Antibody Fv variants against a putative Fis-like DNA-binding protein

The target is a putative Fis-like DNA-binding protein from Pseudomonadota: MSKESIQEVVTKSLEEYFNDLGEQQPSNIYDMVVMTVERPILQVVMHRADGNQSHAAQMLGINRNTLRKKLQEHGLL

The starting Fv, with each chain numbered sequentially: VH: QVQLQQWGAGLLKPSETLSLTCAVYGGSIRSHYWSWIRQPPGKGLEWIGEINHSGDTNYNPSLKSRVTMSVDTSKNQFSLKVSSVTAADTAVYFCARDHDLMGGMDVWGKGTTVTVSS VL: QSVLTQPPSASGTPGQRVSISCSGSSSNDELGNVWWYQQLPGTAPKLLIFHSRLRPSGVPDRFSGSKSGTSASLAISGLRSEDEADYYCAAWDDSLNAWVFGTGTKVTVL

This is the structural model for those sequences.
């Protein structure tokens, strides 16, 4: 079983998305991809931080208010 | 343009096994997850389970003991079996693609009506 | 185990705005992202909104989604007769590893 890199998986998924569209205008690509990958990032880091938002924010390199907003968006509070 | 075609027996007797197949056209089964969803007459949607091309599954806990899904990558198809059916399993059954970027079911089959006689 | 509750019905006249709520089993539970599906009579569901607020290509911008803490909402502006359908929210429940569909809302265009 071959294991593709994250880069290869994202590339393949986006190529399929464009192929499925045909002549339709693409939209929301950035948010579509970001929402998909952001959730597992937050889950793993919050687990490693034992639920401590300040610690998780430091690990992620973002401020705590930004992290809190992202956690609320993904239903991870 | 991905399309899903589904088929299987529509009339069953109690205790029989429901067996449905869904074929993927215009795309590969090797990406995404693939779901079965059912809808009893006049009622809402109930998710049954999902499978990926490697055979990894997640089943609705309320149905898990009776549900088996499978995938045949050489035919670009996936299948559902529900054992020991009763009248409560009477529903329209849909297959759908769980899109790996959209996160939801973006392509659906047209549905197969399954009736379990009393 | 989780239940996504929707009003059983909603109605409006052509051109009006209709909103449909989707809430979890408890008002204190944080609701994750939701998906919205439209089911026209006699047809399979169609994805209207993904990741709570994004529209697939081909879905008109008069459909919009939003989410606030414990609930999500689908809004249909400029209501048209072809919008008469059943609408379902859905969310992934991490504890069950399962999709949960909402109870459904019948939208009637008067």
């Amino acid at each position: 079983m071959s294991k593709e890199s994250i880069q290869e998986v994202v590339t393949k998924s986006l190529e399929e998305y464009f192929n499925d569209l045909g002549e339709q205008q693409p939209s929301n690509i950035y948010d579509m991809v970001v929402m998909t990958v952001e959730r597992p990032i937050l889950q793993v880091v919050m687990h490693r931080a034992d639920g401590n938002q300040s610690h998780a924010a430091q690990m992620l390199g973002i401020n705590r208010n930004t992290l809190r907003k992202k956690l609320q968006e993904h239903g991870l509070l | 343009q991905v399309q899903l075609q589904q088929w299987g027996a529509g009339l069953l007797k109690p205790s029989e096994t429901l067996s449905l197949t869904c074929a993927v056209y215009g795309g590969s089964i090797r990406s995404h997850y693939w779901s079965w969803i059912r809808q009893p007459p006049g009622k809402g949607l109930e998710w049954i389970g999902e499978i990926n091309h490697s055979g990894d599954t997640n089943y609705n806990p309320s149905l898990k003991s009776r549900v088996t899904m499978s995938v045949d990558t050489s035919k670009n198809q996936f299948s559902l079996k529900v054992s020991s059916v009763t009248a409560a399993d009477t529903a329209v059954y849909f297959c759908a693609r769980d899109h790996d970027l959209m996160g939801g079911m973006d392509v659906w089959g047209k549905g197969t009506t399954v009736t379990v006689s009393s | 185990q989780s239940v996504l509750t929707q009003p059983p019905s909603a109605s409006g006249t052509p051109g009006q705005r209709v909103s449909i709520s989707c809430s979890g089993s408890s008002s204190n539970d944080e609701l994750g992202n939701v998906w919205w599906y439209q089911q026209l009579p006699g047809t399979a569901p169609k994805l209207l909104i993904f990741h709570s607020r994004l529209r697939p290509s081909g879905v008109p911008d008069r459909f919009s989604g939003s989410k606030s803490g414990t609930s999500a909402s689908l809004a249909i502006s400029g209501l048209r007769s072809e919008d008469e359908a059943d609408y379902y929210c859905a969310a992934w429940d991490d504890s069950l590893n399962a999709w949960v569909f909402g109870t459904g809302t019948k939208v009637t265009v008067l």

Nothing here was measured; the structures and outcomes all come from a structure prediction model.

We begin with heavy S31G, in CDR-H1, where the serine hydrogen-bonds to target E16. Predicted binding holds steady. Glycine makes no lasting contact, and heavy L101 loses touch with target V33, so neither interaction seems essential. The starting design remains the current lead.

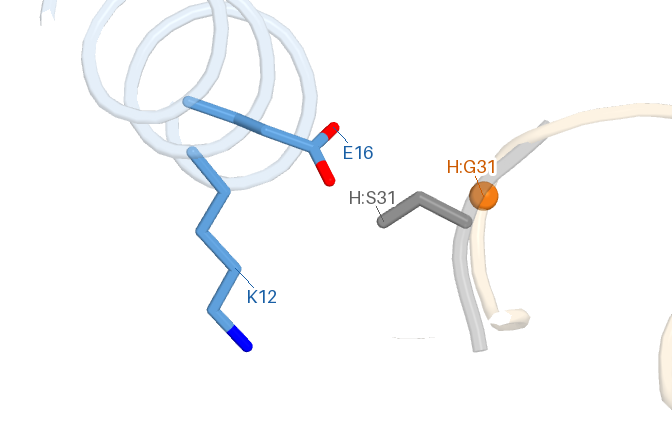
Heavy S31G near target K12 and E16, with the old side chain in gray, the new in orange and target residues in blue. These views use one predicted model apiece and draw its polar contacts as dashes; the description keeps to bonds found in a majority of the models.

Round two is light H51Y, in CDR-L2. The histidine lies against target M35 and hydrogen-bonds to target T36. With tyrosine, the binder likely ranks above the current lead, and the change is kept. The new ring has the same partners, while heavy L101 loses its contact with target V33. A larger polar ring may fit better in this background, though the contacts alone don't explain the gain.

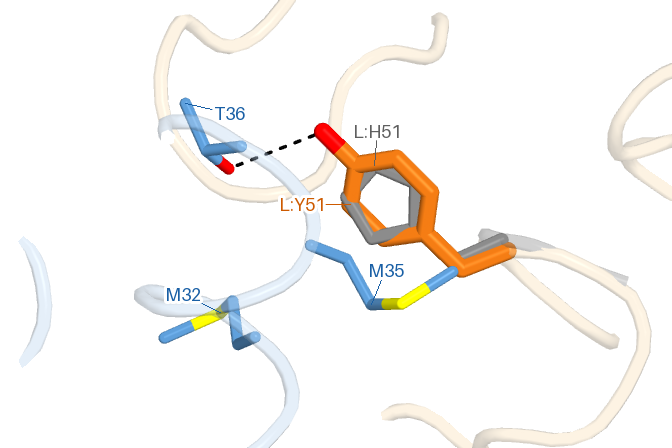
Light H51Y with target M32, M35 and T36.

Heavy S31T revisits the serine that bonds to target E16. The predicted affinity about equals that of the current lead. Threonine keeps the hydrogen bond and also rests against the glutamate, but that extra contact apparently adds little. Serine stays.

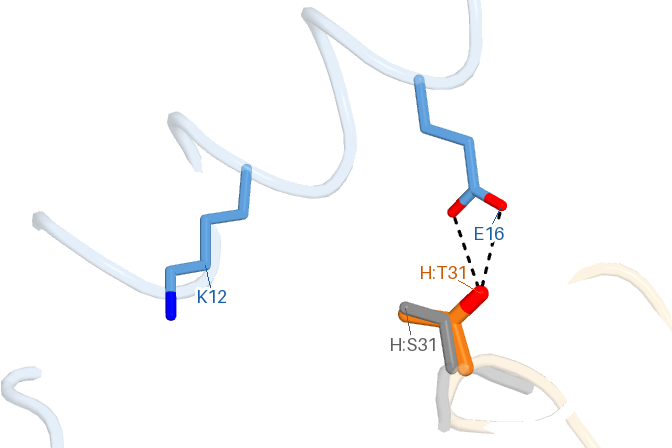
Heavy S31T with target K12 and E16.

Next is light N33P, in CDR-L1, where the asparagine only grazes target M35, E73 and H74. This is likely a better binder than the current lead, and it is carried forward. Proline settles against target H74. Its ring offers a compact nonpolar surface and restricts the backbone, so I suspect it both fits the histidine and steadies the loop.

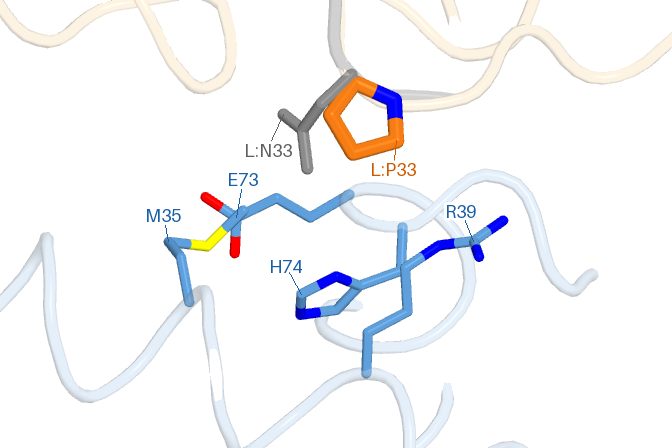
Light N33P with target M35, R39, E73 and H74.

Round five tries light F50L, at a framework position whose phenyl ring sits against target M32. Binding drops sharply in the model, and phenylalanine stays. Leucine still reaches the methionine, though heavy H32 no longer leans on target E16. Methionine often pairs well with an aromatic face, and a smaller, branched side chain probably cannot reproduce that fit.

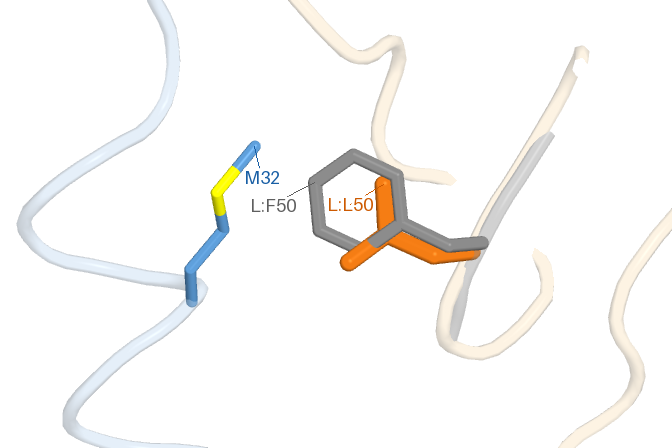
Light F50L with target M32.

Round six combines heavy D56S/light N97R, in CDR-H2 and CDR-L3. Neither original residue has a persistent contact with the target. With both changes, the binder likely ranks alongside the current lead, and neither is kept. The new residues don't engage the target either, which may be why such a shift toward positive charge is tolerated.

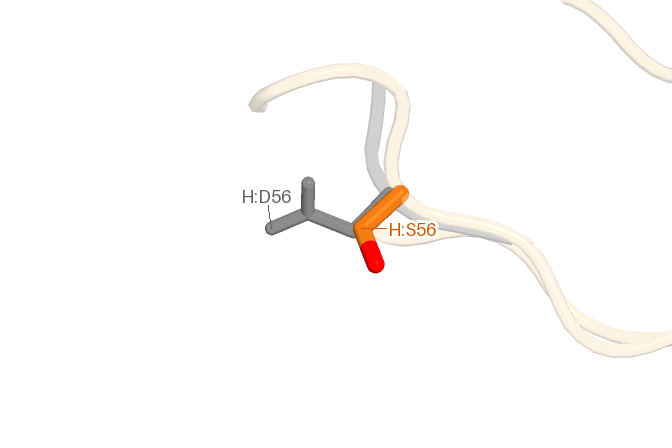
Heavy D56S, with no target residue near enough to draw.

Light P33D replaces the proline lying against target H74. The computed affinity trails that of the current lead by a wide margin, so proline stays. Aspartate only brushes target M35, E73 and H74, much as asparagine did. Losing the ring's packing and backbone restraint is a plausible cause, and a negative charge near target E73 may add to the cost.

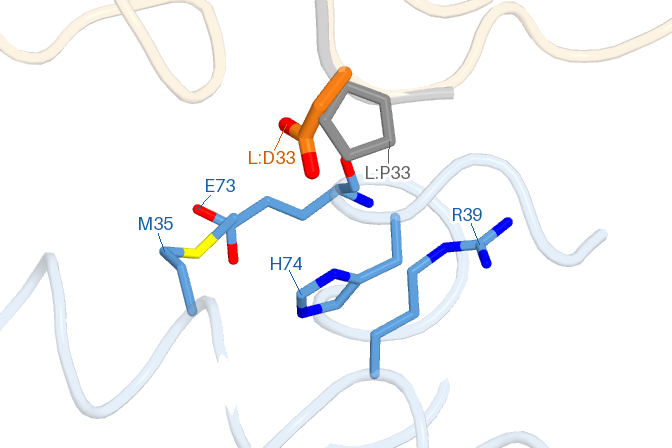
Light P33D with target M35, R39, E73 and H74.

In the same loop, light E30S shortens a glutamate that touches G75 and L77 at the target's C-terminus. As a binder, this variant is likely on par with the current lead. Serine keeps the contact with target G75 and gives up L77, suggesting that reaching the terminal residue matters little. Glutamate is retained.

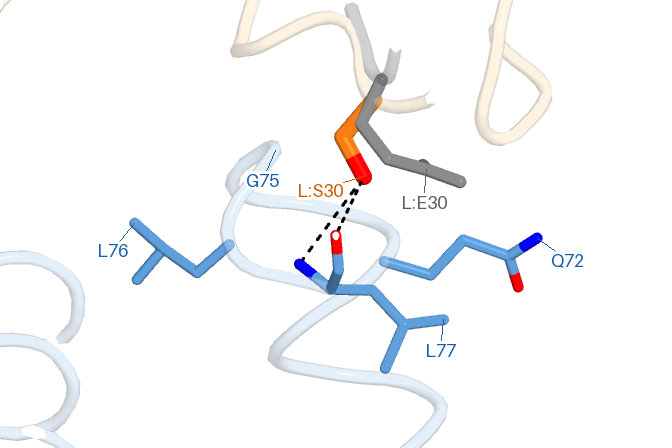
Light E30S with target Q72, G75, L76 and L77.

Round nine tries heavy R97K/H99L, in CDR-H3. The arginine forms a salt bridge with target D20, and the histidine skims target Y17 and D20. Predicted binding falls steeply, and the pair is dropped. The model can no longer place the Fv on the target with confidence, so there are no new contacts to read. Lysine keeps the charge but lacks arginine's reach and flat hydrogen-bonding group, which could matter, but the loss could equally come from the leucine or from both changes.

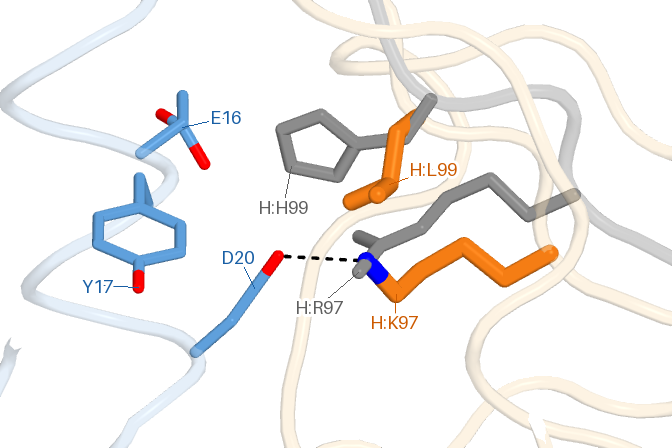
Heavy R97K/H99L with target E16, Y17 and D20.

Round ten is heavy D98L/light N97R, in CDR-H3 and CDR-L3, where neither old residue holds a steady contact with the target. With this pair, the binder likely ranks above the current lead, and both changes go forward. The new side chains don't engage the target either, but heavy D100 regains a hydrogen bond to target S13 that it had in the starting design. That suggests an indirect effect on the shape of CDR-H3. Heavy L98 is in that loop, and light N97R was part of a neutral pair earlier, but neither has been tried alone, so the credit stays with the two together.

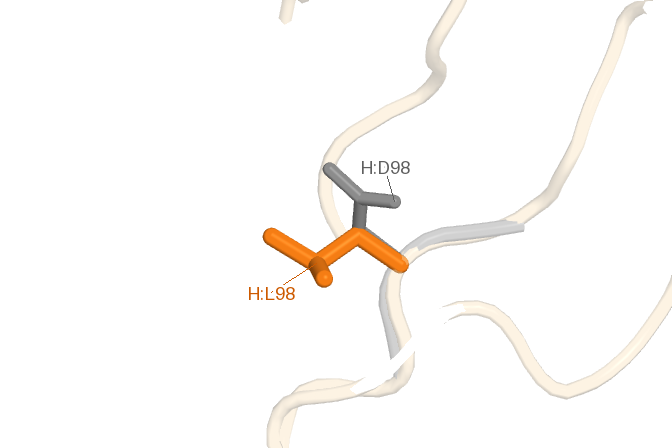
Heavy D98L, with no target residue near enough to draw.

Light P33V/Y51I alters the proline against target H74 and the tyrosine that contacts target M35 and T36. The result is likely a far poorer binder than the current lead and is set aside. Valine still meets target H74 and isoleucine still meets M35, but the hydrogen bond to T36 is gone. That loss and a freer CDR-L1 backbone may both contribute.

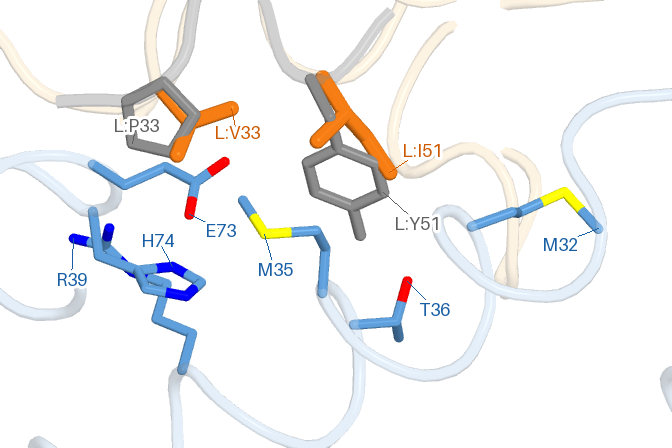
Light P33V/Y51I with target M32, M35, T36, R39, E73 and H74.

Round twelve takes light Y51I alone, again replacing the ring that lies on target M35 and bonds to T36. Its predicted affinity trails that of the current lead, so tyrosine stays. Isoleucine keeps the methionine contact but has neither a ring nor a polar group, and nonpolar bulk seems insufficient here. The loss is smaller than with the double change, implying that valine at light 33 has its own cost, at least alongside isoleucine. Simply touching target H74 is probably not all that proline does.

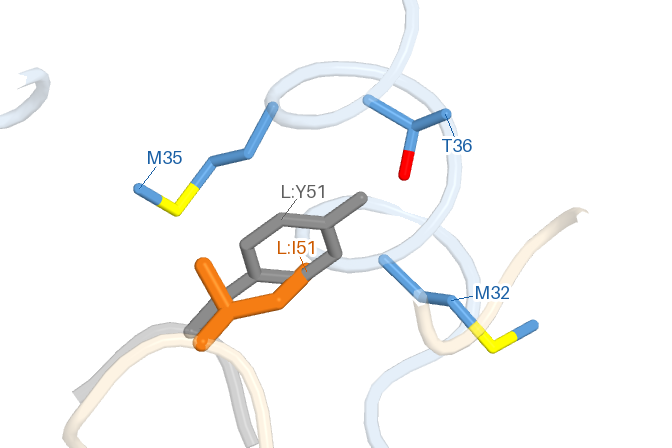
Light Y51I with target M32, M35 and T36.

Heavy D100N neutralizes a CDR-H3 aspartate that hydrogen-bonds to target S13 while sitting near the like charge of target E16. Modelled binding is essentially unchanged. Asparagine keeps the bond and removes the pairing of negative charges, so the repulsion is presumably mild or offset by something else. Aspartate stays.

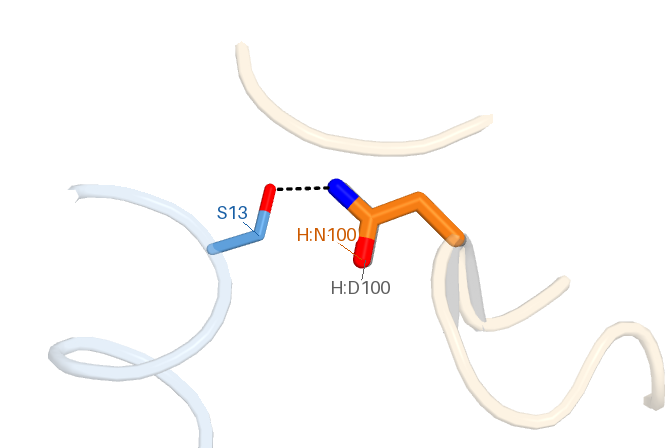
Heavy D100N with target S13.

Light Y51H puts the original histidine in place of the tyrosine at target M35 and T36. With it, the binder likely ranks alongside the current lead, which keeps its tyrosine. Histidine makes both interactions, while heavy L101 picks up target V33 and heavy M102 picks up target Y17. Tyrosine's earlier advantage thus seems to depend on the surrounding sequence, and these CDR-H3 contacts may now make up the difference.

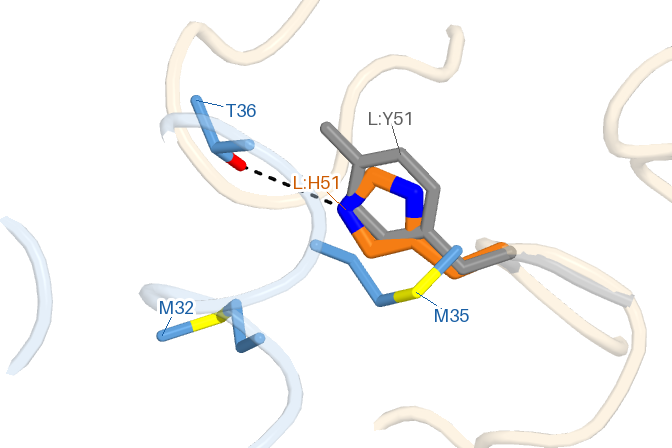
Light Y51H with target M32, M35 and T36.

Light R55S, in CDR-L2, replaces an arginine whose backbone hydrogen-bonds to target N28. The expected affinity roughly matches that of the current lead. Serine makes the same bond, and heavy M102 gains contact with target Y17. A main-chain interaction plausibly has little need of the long, charged side chain. The change is not adopted.

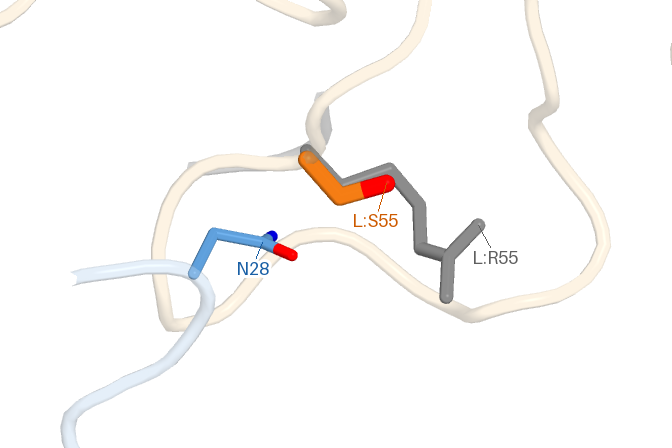
Light R55S with target N28.

Heavy S31T/light Y51H changes the serine bonded to target E16 together with the tyrosine at target M35 and T36. This binder is likely on par with the current lead, which stands. Threonine bonds to and rests against target E16, while histidine keeps both of tyrosine's partners and adds target M32. Elsewhere, heavy L101 gains target V33, heavy D100 is no longer close to target E16, and light K67 loses its packing against target E73. Two changes that were neutral separately appear to do no more than redistribute contacts when combined.

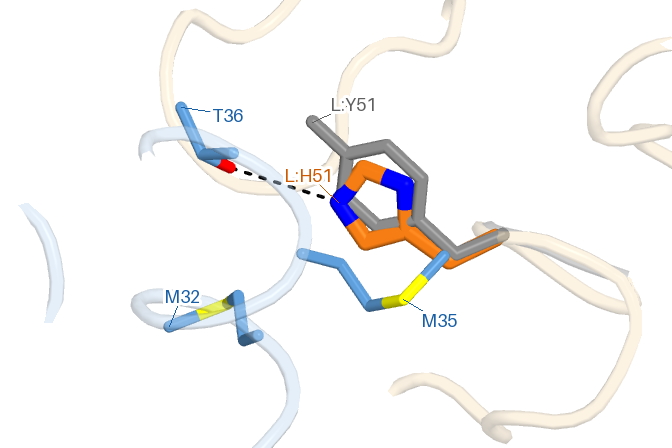
Light Y51H with target M32, M35 and T36.

The best design overall is the lead from round ten, carrying heavy D98L and light N33P/H51Y/N97R. It is predicted to bind far better than the start, and its interface is modelled with confidence. Its sequence is: VH: QVQLQQWGAGLLKPSETLSLTCAVYGGSIRSHYWSWIRQPPGKGLEWIGEINHSGDTNYNPSLKSRVTMSVDTSKNQFSLKVSSVTAADTAVYFCARLHDLMGGMDVWGKGTTVTVSS VL: QSVLTQPPSASGTPGQRVSISCSGSSSNDELGPVWWYQQLPGTAPKLLIFYSRLRPSGVPDRFSGSKSGTSASLAISGLRSEDEADYYCAAWDDSLRAWVFGTGTKVTVL

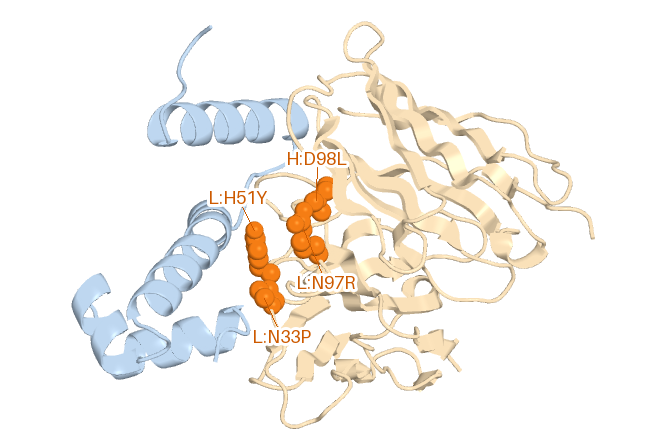
The final complex, with the target in pale blue, the binder in pale orange and side chains that differ from the start as orange spheres.

The predictions favor a binder that meets the target's M32, M35 and T36 with aromatic rings. That means phenylalanine rather than leucine at light 50, and a ring that can hydrogen-bond at light 51, where tyrosine and histidine do about equally well in the final background and isoleucine falls short. Against target H74 they favor proline at light 33 over asparagine, aspartate and probably valine.

In CDR-H3, heavy L101 lies against target S13, L14 and M32, and heavy R97 pairs with target D20. The predictions favor keeping heavy R97 and H99 together, along with the heavy L98/light R97 pair, which appears to act indirectly. Light R53 forms salt bridges with target D31 and E73, and light D94 with target R39, though these two positions, like heavy L101, were never varied.

There is more latitude at heavy 31 and 100 and at light 30 and 55, where the substitutions tried leave predicted binding about the same. What the predictions most consistently disfavor is trading the rings at light 33, 50 and 51 for open-chain side chains, even ones that still reach the same target residues.